Mutations in a minibinder designed against a DUF7336 domain-containing protein

The target was a DUF7336 domain-containing protein from Eubacteriales, possibly a single domain of it. The site spanned strands and loops, with hydrophobic residues such as Val3, Val19 and Leu21 and a number of aromatic and acidic side chains.

Target sequence: MKVYVITSGEYSDYCIRTVALSREKAELICAMLNSEKRYYCDVATIEEYDTDELQCDANEDVGLCYEAAFNYKTLKNIYFDEPFYSFARNEIKREISGHGYEILIAATFPKDMPQEKARKIMKDRVSKWKAEQEGL

The binder had 65 residues and met the site through an N-terminal loop and two helices.

Starting binder sequence: MSSIEEFSPEEQEILQEILQELVQGMQEFMKKKGLYSKEGQKFGILIVLLVFKQEVEEIKAAKSQ

In silico complex, binder last:
């Protein structure tokens, strides 16, 4: 089924304005949006998708993303959020509010990986990352 | 395979509302998680489309009951 996403803006200003299920409706919406303000070039455009012909490989580009926080000094887990479908991520950082209290990690794993295994890998990555930051 | 013309005007309105709610929910989630970038939103569109495809199939299945 074809889906039409009406967007405007570039980079950090990118915004999904609305969606439509026919090209005619999408073109009307775009015309209405574009008639209001053209001076600053936030031009509304149509992005066409087909739910049956998605060009990305959802099995290769989508996995289960886990987000967690750990105490910086003790490496004790503060939380693990419920996993969610997401693109590939592999991010670790220290959250610093003048004290450097937390290590935040977000990582995407294959959809069929057991959750306990994914969480263990994340804990091991955090431990390794901290050692590297401290020169150990 | 599926076309919007296969659905009644009432069903089309339901599908439109479902799609708008999925997109709004994706945007709110991305903002909350600090993923509200162009690339994050474009990836979120693909997730919305996968969910929406399932909703379309469920409505079609309900019509045959």
């Amino acid at each position: 089924m074809k889906v039409y996403v009406i967007t405007s803006g570039e980079y950090s200003d990118y915004c999904i304005r609305t969606v439509a299920l026919s090209r005619e409706k999408a073109e009307l919406i775009c015309a209405m949006l574009n008639s209001e303000k053209r001076y600053y070039c936030d031009v509304a455009t149509i992005e066409e998708y087909d739910t049956d012909e998605l060009q990305c490989d959802a099995n290769e580009d989508v996995g289960l993303c886990y987000e967690a926080a750990f105490n910086y000094k003790t490496l004790k887990n503060i939380y693990f959020d419920e996993p969610f479908y997401s693109f590939a991520r592999n991010e670790i950082k220290r959250e610093i509010s003048g004290h450097g209290y937390e290590i935040l990690i977000a990582a995407t794993f294959p959809k069929d990986m057991p959750q306990e295994k994914a969480r263990k890998i994340m804990k091991d990555r955090v431990s390794k990352w901290k050692a590297e930051q401290e020169g150990l | 395979m599926s076309s919007i013309e296969e659905f009644s005007p009432e069903e089309q309105e339901i599908l439109q509302e479902i799609l708008q709610e999925l997109v709004q929910g994706m945007q709110e989630f991305m903002k909350k998680k600090g993923l509200y970038s162009k690339e994050g939103q474009k990836f979120g569109i693909l997730i919305v489309l996968l969910v929406f495809k399932q909703e379309v199939e469920e409505i079609k299945a309900a019509k045959s009951q």

All structures and binding effects described here were computed, not measured. Each candidate was made by mutating the working design, the best binder up to that point, and was compared with it.

1. The first candidate had phenylalanine in place of Val51, a helix 2 residue without lasting target contact. The mutation was predicted to be tolerated, but was not kept. The ring found no stable partner either, which probably explains the indifference.

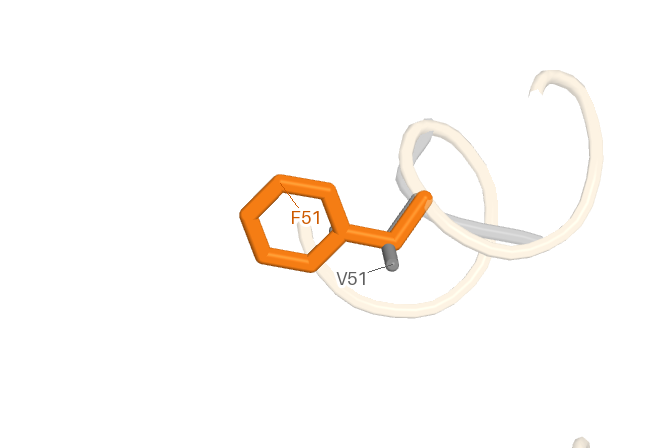
Phenylalanine in place of binder Val51, with the old side chain gray and the new one orange; target residues, blue in these close-ups, are too distant to appear. Dashes in these pictures mark polar contacts in a single prediction; a bond that most other predictions lack is treated as absent in the text.

2. Glutamate replaced Val23 in helix 1, which grazed target Ile16 and Val19. In helix 2, phenylalanine replaced Gln41, hydrogen-bonded to the target Tyr14 backbone; isoleucine replaced Leu49, against target Val3, Tyr49, Thr51 and Leu54; and histidine replaced Lys53, against target Thr51. Predicted binding was weaker, and the set was dropped. Ile49 kept the same partners and His53 added target Gln55. However, Phe41 lost the hydrogen bond and Glu23 pressed a charge against hydrophobic residues, either of which may have been costly.

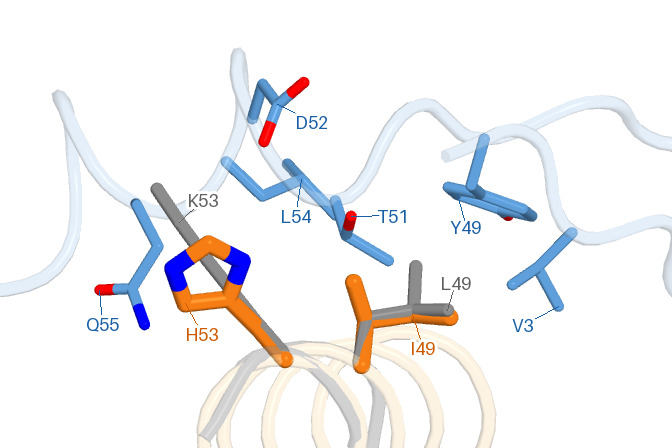
Isoleucine and histidine in place of binder Leu49 and Lys53, with target Val3, Tyr49, Thr51, Leu54 and Gln55.

3. Alanine was put in place of Ser3, a loop residue that brushed target Met1. Predicted affinity was essentially unchanged, and serine stayed. Alanine was equally peripheral, suggesting that the hydroxyl contributed little.

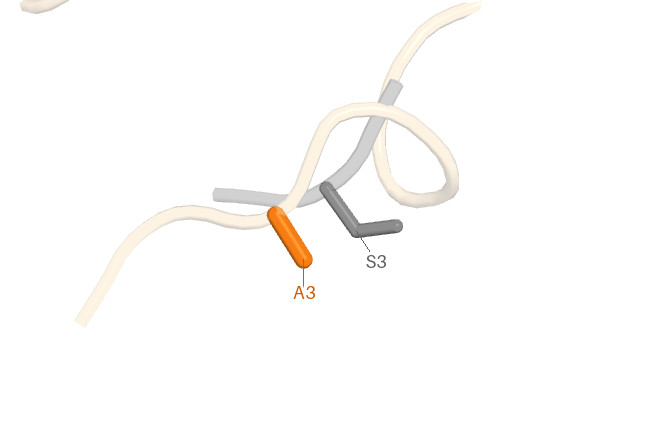
Alanine in place of binder Ser3, with no target residue near enough to draw.

4. Tyrosine was tried in place of Leu15, which lay in helix 1 at the fringe of target Met1 and Leu21. This was predicted to be damaging and was discarded. Tyrosine stayed marginal, while binder Ser2 lost its packing against target Met1, so the larger ring may have disturbed the neighbouring loop.

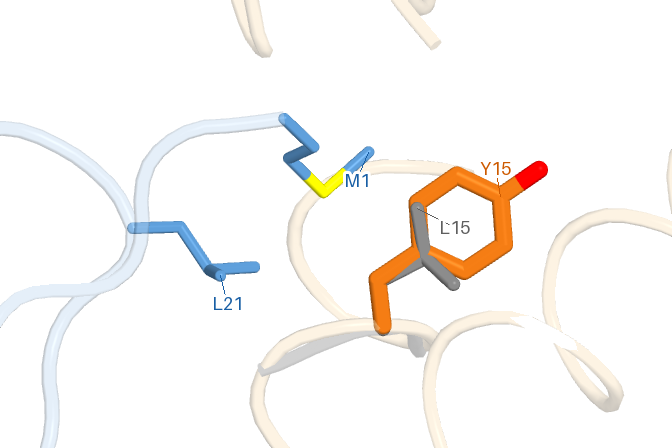
Tyrosine in place of binder Leu15, with target Met1 and Leu21.

5. This candidate carried asparagine in place of Gln12, a helix 1 residue just reaching target Leu21. Predicted affinity was lower, so glutamine remained. Binder Ser2 again came away from target Met1, but asparagine's own contact was similar and offered no clear explanation.

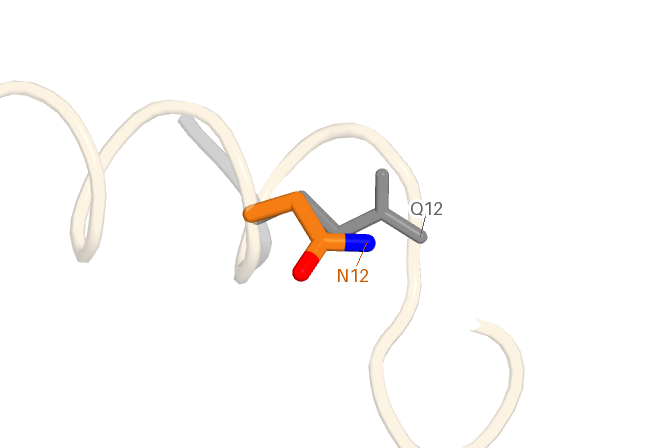
Asparagine in place of binder Gln12, with no target residue within drawing range.

6. Serine was introduced in place of the binder's Met1, whose backbone hydrogen-bonded to target Asp52. The mutation was predicted to be advantageous and entered the working design. Serine only skimmed Asp52, but in helix 2, Ile47 and Val51 gained target Tyr85, and Leu50 gained target Val62. The benefit may have come indirectly, through better seating of that helix.

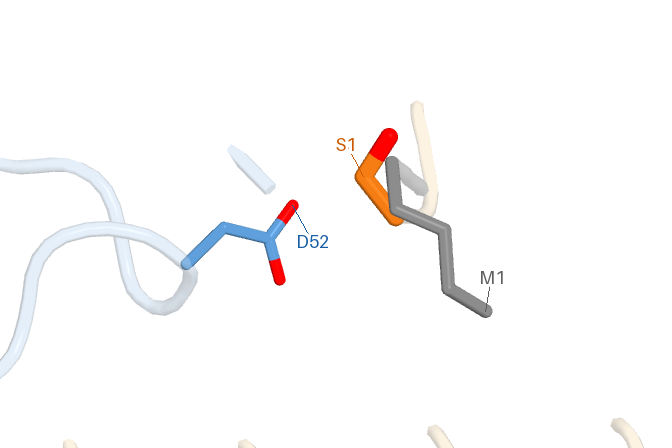
Serine in place of binder Met1, with target Asp52.

7. Leucine was tested in place of Ile45, which rested against target Ile16 and Tyr49 from helix 2. Predicted binding was comparable, and the working design stood. Leucine exchanged target Ile16 for Val5 while keeping Tyr49, apparently an even trade of hydrophobic packing.

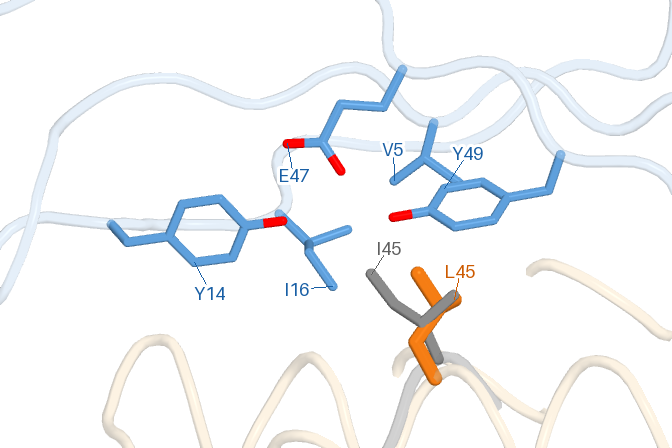
Leucine in place of binder Ile45, with target Val5, Ile16 and Tyr49.

8. Arginine replaced Gln16, hydrogen-bonded to the target Val19 backbone; tyrosine replaced Lys32, which had no regular partner; isoleucine replaced Lys33, salt-bridged to target Glu67 and Asp81; and threonine replaced Val51, against target Tyr85. Predicted binding was far weaker, and all were discarded. The binder shifted, with Arg16 lying against target Leu21 and the other new residues making no lasting contact. Losing the polar anchors of helix 1 was a plausible cause, although no mutation was isolated.

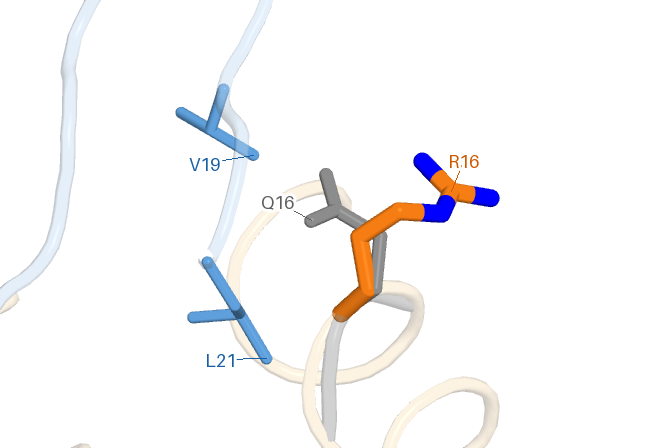
Arginine in place of binder Gln16, with target Val19 and Leu21.

9. Phenylalanine replaced Ile4, against target Leu21; methionine replaced Leu19, against target Val3, Val19 and Leu21; tyrosine replaced Leu46, against target Phe87; and valine replaced Glu58, salt-bridged to target Lys111. The combination was predicted to be damaging and was not kept. Phe4 added target Met1 and Val3, and Tyr46 moved to target Tyr49, but Met19 retained only target Val19 and the salt bridge vanished. The losses presumably outweighed the new loop packing.

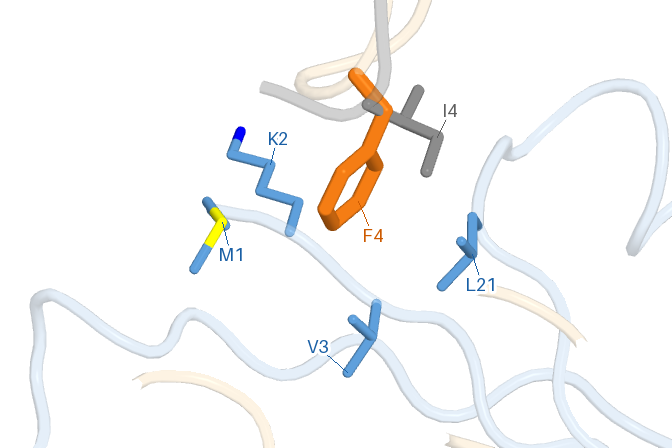
Phenylalanine in place of binder Ile4, with target Met1, Lys2, Val3 and Leu21.

10. Threonine replaced Ile4, against target Leu21; alanine replaced Leu15, near target Met1 and Leu21; serine replaced Gln16, bonded to the target Val19 backbone; and threonine replaced Val51, against target Tyr85. Predicted affinity was much lower, and the candidate was set aside. Thr51 kept its partner, but Thr4 moved to target Met1, while Ala15 and Ser16 scarcely reached target Leu21. Thinner hydrophobic cover and the missing hydrogen bond may both have mattered.

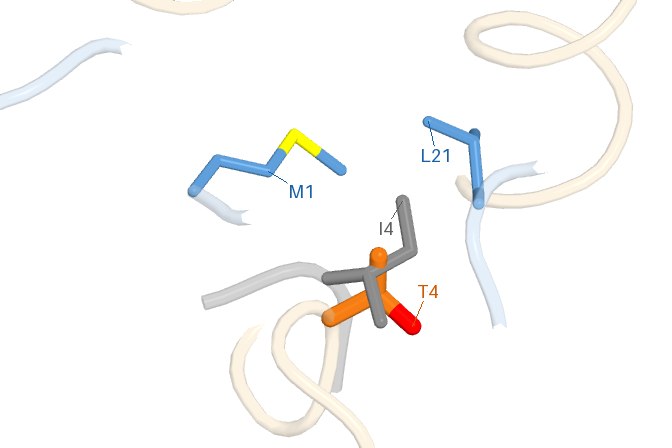
Threonine in place of binder Ile4, with target Met1 and Leu21.

11. Isoleucine was put in place of Glu55, a helix 2 residue salt-bridged to target Lys111. This was predicted to be severely damaging, so glutamate stayed. Isoleucine had no stable partner, and farther away binder Phe29 lost target Phe84 and Lys33 lost its salt bridges. The charge pair probably helped hold the binder in position.

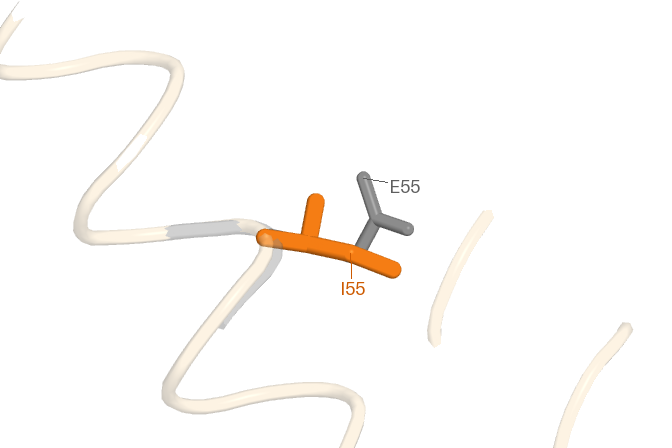
Isoleucine in place of binder Glu55, with no target residue close enough to show.

12. Leucine replaced Ser2, which packed and hydrogen-bonded with target Met1; Gln27, bonded to the target Ile16 backbone; and Ile45, against target Ile16 and Tyr49. Isoleucine replaced Val51, against target Tyr85. The set was predicted to be tolerated but was not adopted. Leu2 added a backbone bond to target Asp52, Leu27 lay against target Ile16, and Leu45 added target Val5. These gains seemingly offset contacts lost at binder positions 29, 33 and 51.

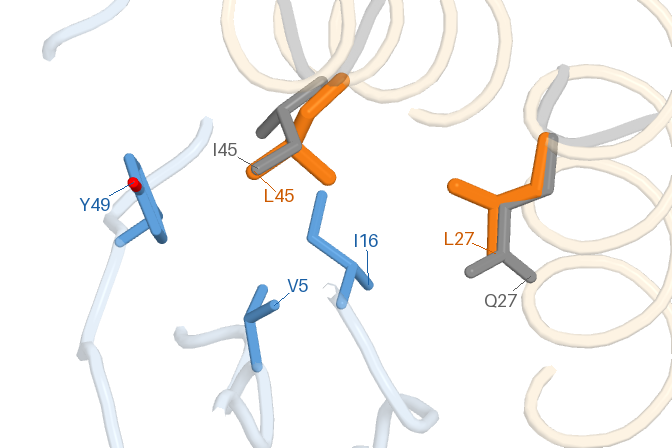
Leucine in place of binder Ile45 and Gln27, with target Val5, Ile16 and Tyr49.

13. Methionine was tried in place of Phe29, which leaned on target Phe84 from helix 1. Predicted affinity was about level, and phenylalanine remained. Methionine preserved the contact, suggesting that this packing did not require a ring.

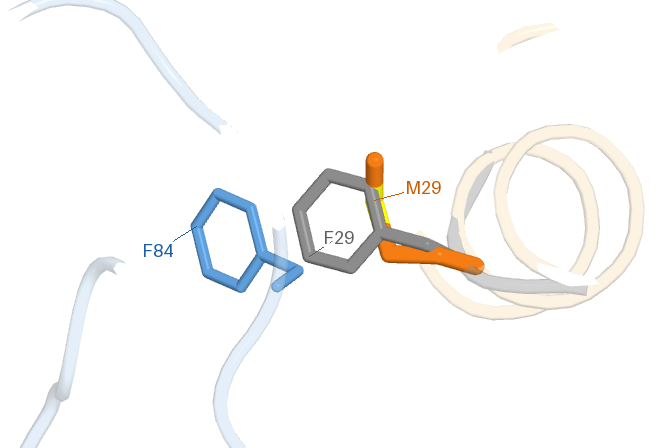
Methionine in place of binder Phe29, with target Phe84.

14. The next candidate had tyrosine in place of Phe29, the same neighbour of target Phe84. Predicted binding was stronger, and tyrosine was carried forward. It kept the packing and hydrogen-bonded to target Glu67. Its hydroxyl, which phenylalanine and methionine both lack, was the likely source of the gain.

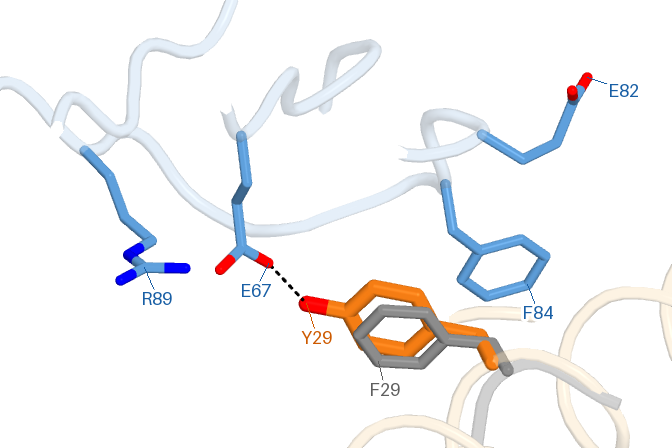
Tyrosine in place of binder Phe29, with target Glu67, Glu82, Phe84 and Arg89.

15. Serine was introduced in place of Gly25, a helix 1 residue in slight contact with target Phe84. The mutation was predicted to be tolerated and was not retained. Serine settled against Phe84, but so small a side chain probably added little.

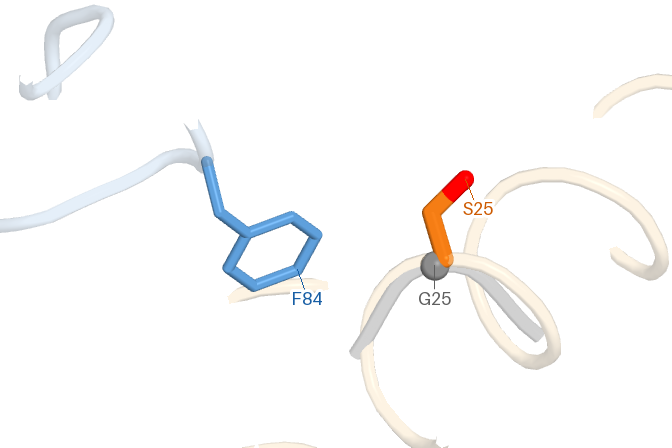
Serine in place of binder Gly25, with target Phe84.

16. Phenylalanine was again tested in place of Val51, which now lay against target Tyr85. Predicted affinity was lower, and valine stayed. The ring also reached target Ala58, Val62 and Lys111, but binder Leu22, Met26 and Tyr29 lost their links to target Tyr85, Phe84 and Glu67, respectively. Bulk that had been harmless away from the target may now have pushed helix 1 out of place.

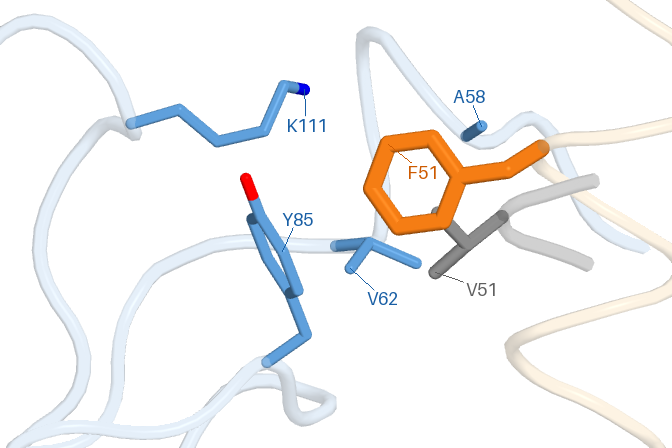
Phenylalanine in place of binder Val51, with target Ala58, Val62, Tyr85 and Lys111.

17. Asparagine replaced Ser1, against target Asp52; isoleucine replaced Ser2, which touched target Met1 and hydrogen-bonded to Asp52; arginine replaced Lys32, now salt-bridged to target Asp81; and leucine replaced Ile45, against target Ile16 and Tyr49. The combination was predicted to be advantageous and became the working design. Asn1 stayed against Asp52, and the Ile2 backbone bonded to both Met1 and Asp52. Arg32 lay against target Glu82 and bonded to its backbone, while Leu45 met target Val5 and Tyr49. Leucine alone had earlier been neutral, so the new hydrogen bonds may have contributed, but the credit could not be assigned.

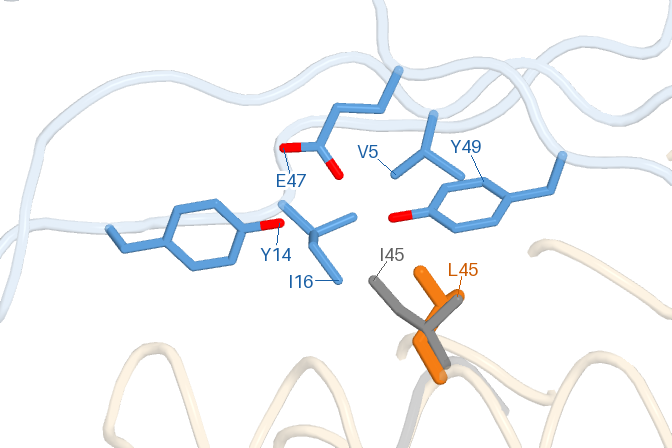
Leucine in place of binder Ile45, with target Val5, Ile16 and Tyr49.

18. Phenylalanine was put in place of Ile47, which sat against target Tyr85 and Phe87 from helix 2. Predicted binding was much weaker, and isoleucine was kept. The ring traded target Tyr85 for Ser86, and binder Leu22, Met26 and Arg32 lost contacts with the same target segment. It was probably too large for the space.

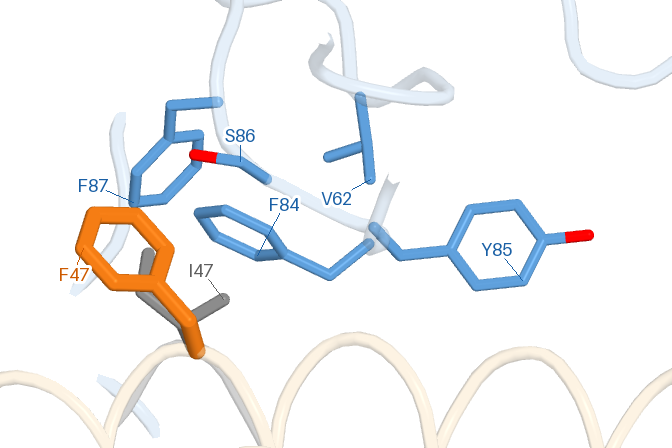
Phenylalanine in place of binder Ile47, with target Val62, Phe84, Tyr85, Ser86 and Phe87.

The best design was candidate 17, which differed from the start by Asn1, Ile2, Tyr29, Arg32 and Leu45. Its predicted binding was far stronger than the starting binder's, and its interface was modelled with confidence.

Final binder sequence: NISIEEFSPEEQEILQEILQELVQGMQEYMKRKGLYSKEGQKFGLLIVLLVFKQEVEEIKAAKSQ

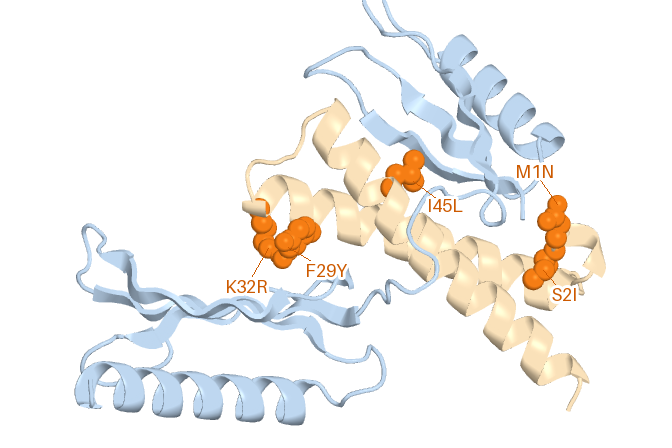
The final complex, with the target pale blue, the binder pale orange and side chains that differ from the start as orange spheres.

Overall, the predictions favored a hydrophobic face bordered by polar anchors. Binder Ile4, Phe7, Leu19, Leu45, Leu49 and Phe52 covered the target surface formed by Met1, Val3, Val5, Val19, Leu21 and Tyr49, with either leucine or isoleucine acceptable at position 45. Binder Ile47, Leu50 and Val51 met target Val62, Tyr85 and Phe87, where compact aliphatic side chains were preferred at 47 and 51.

Among the polar positions, single mutations supported tyrosine at 29 for target Glu67, glutamate at 55 for target Lys111, and a small polar residue rather than methionine at 1. Combined mutations gave less certain support to glutamine at 16 and 41 for target backbone bonds, basic residues at 32 and 33 near target Glu67, Asp81 and Glu82, and glutamate at 58. The predictions argued against aromatic rings at 15, 47 and a packed position 51, shortening Gln12, and replacing salt-bridging residues with hydrophobic ones.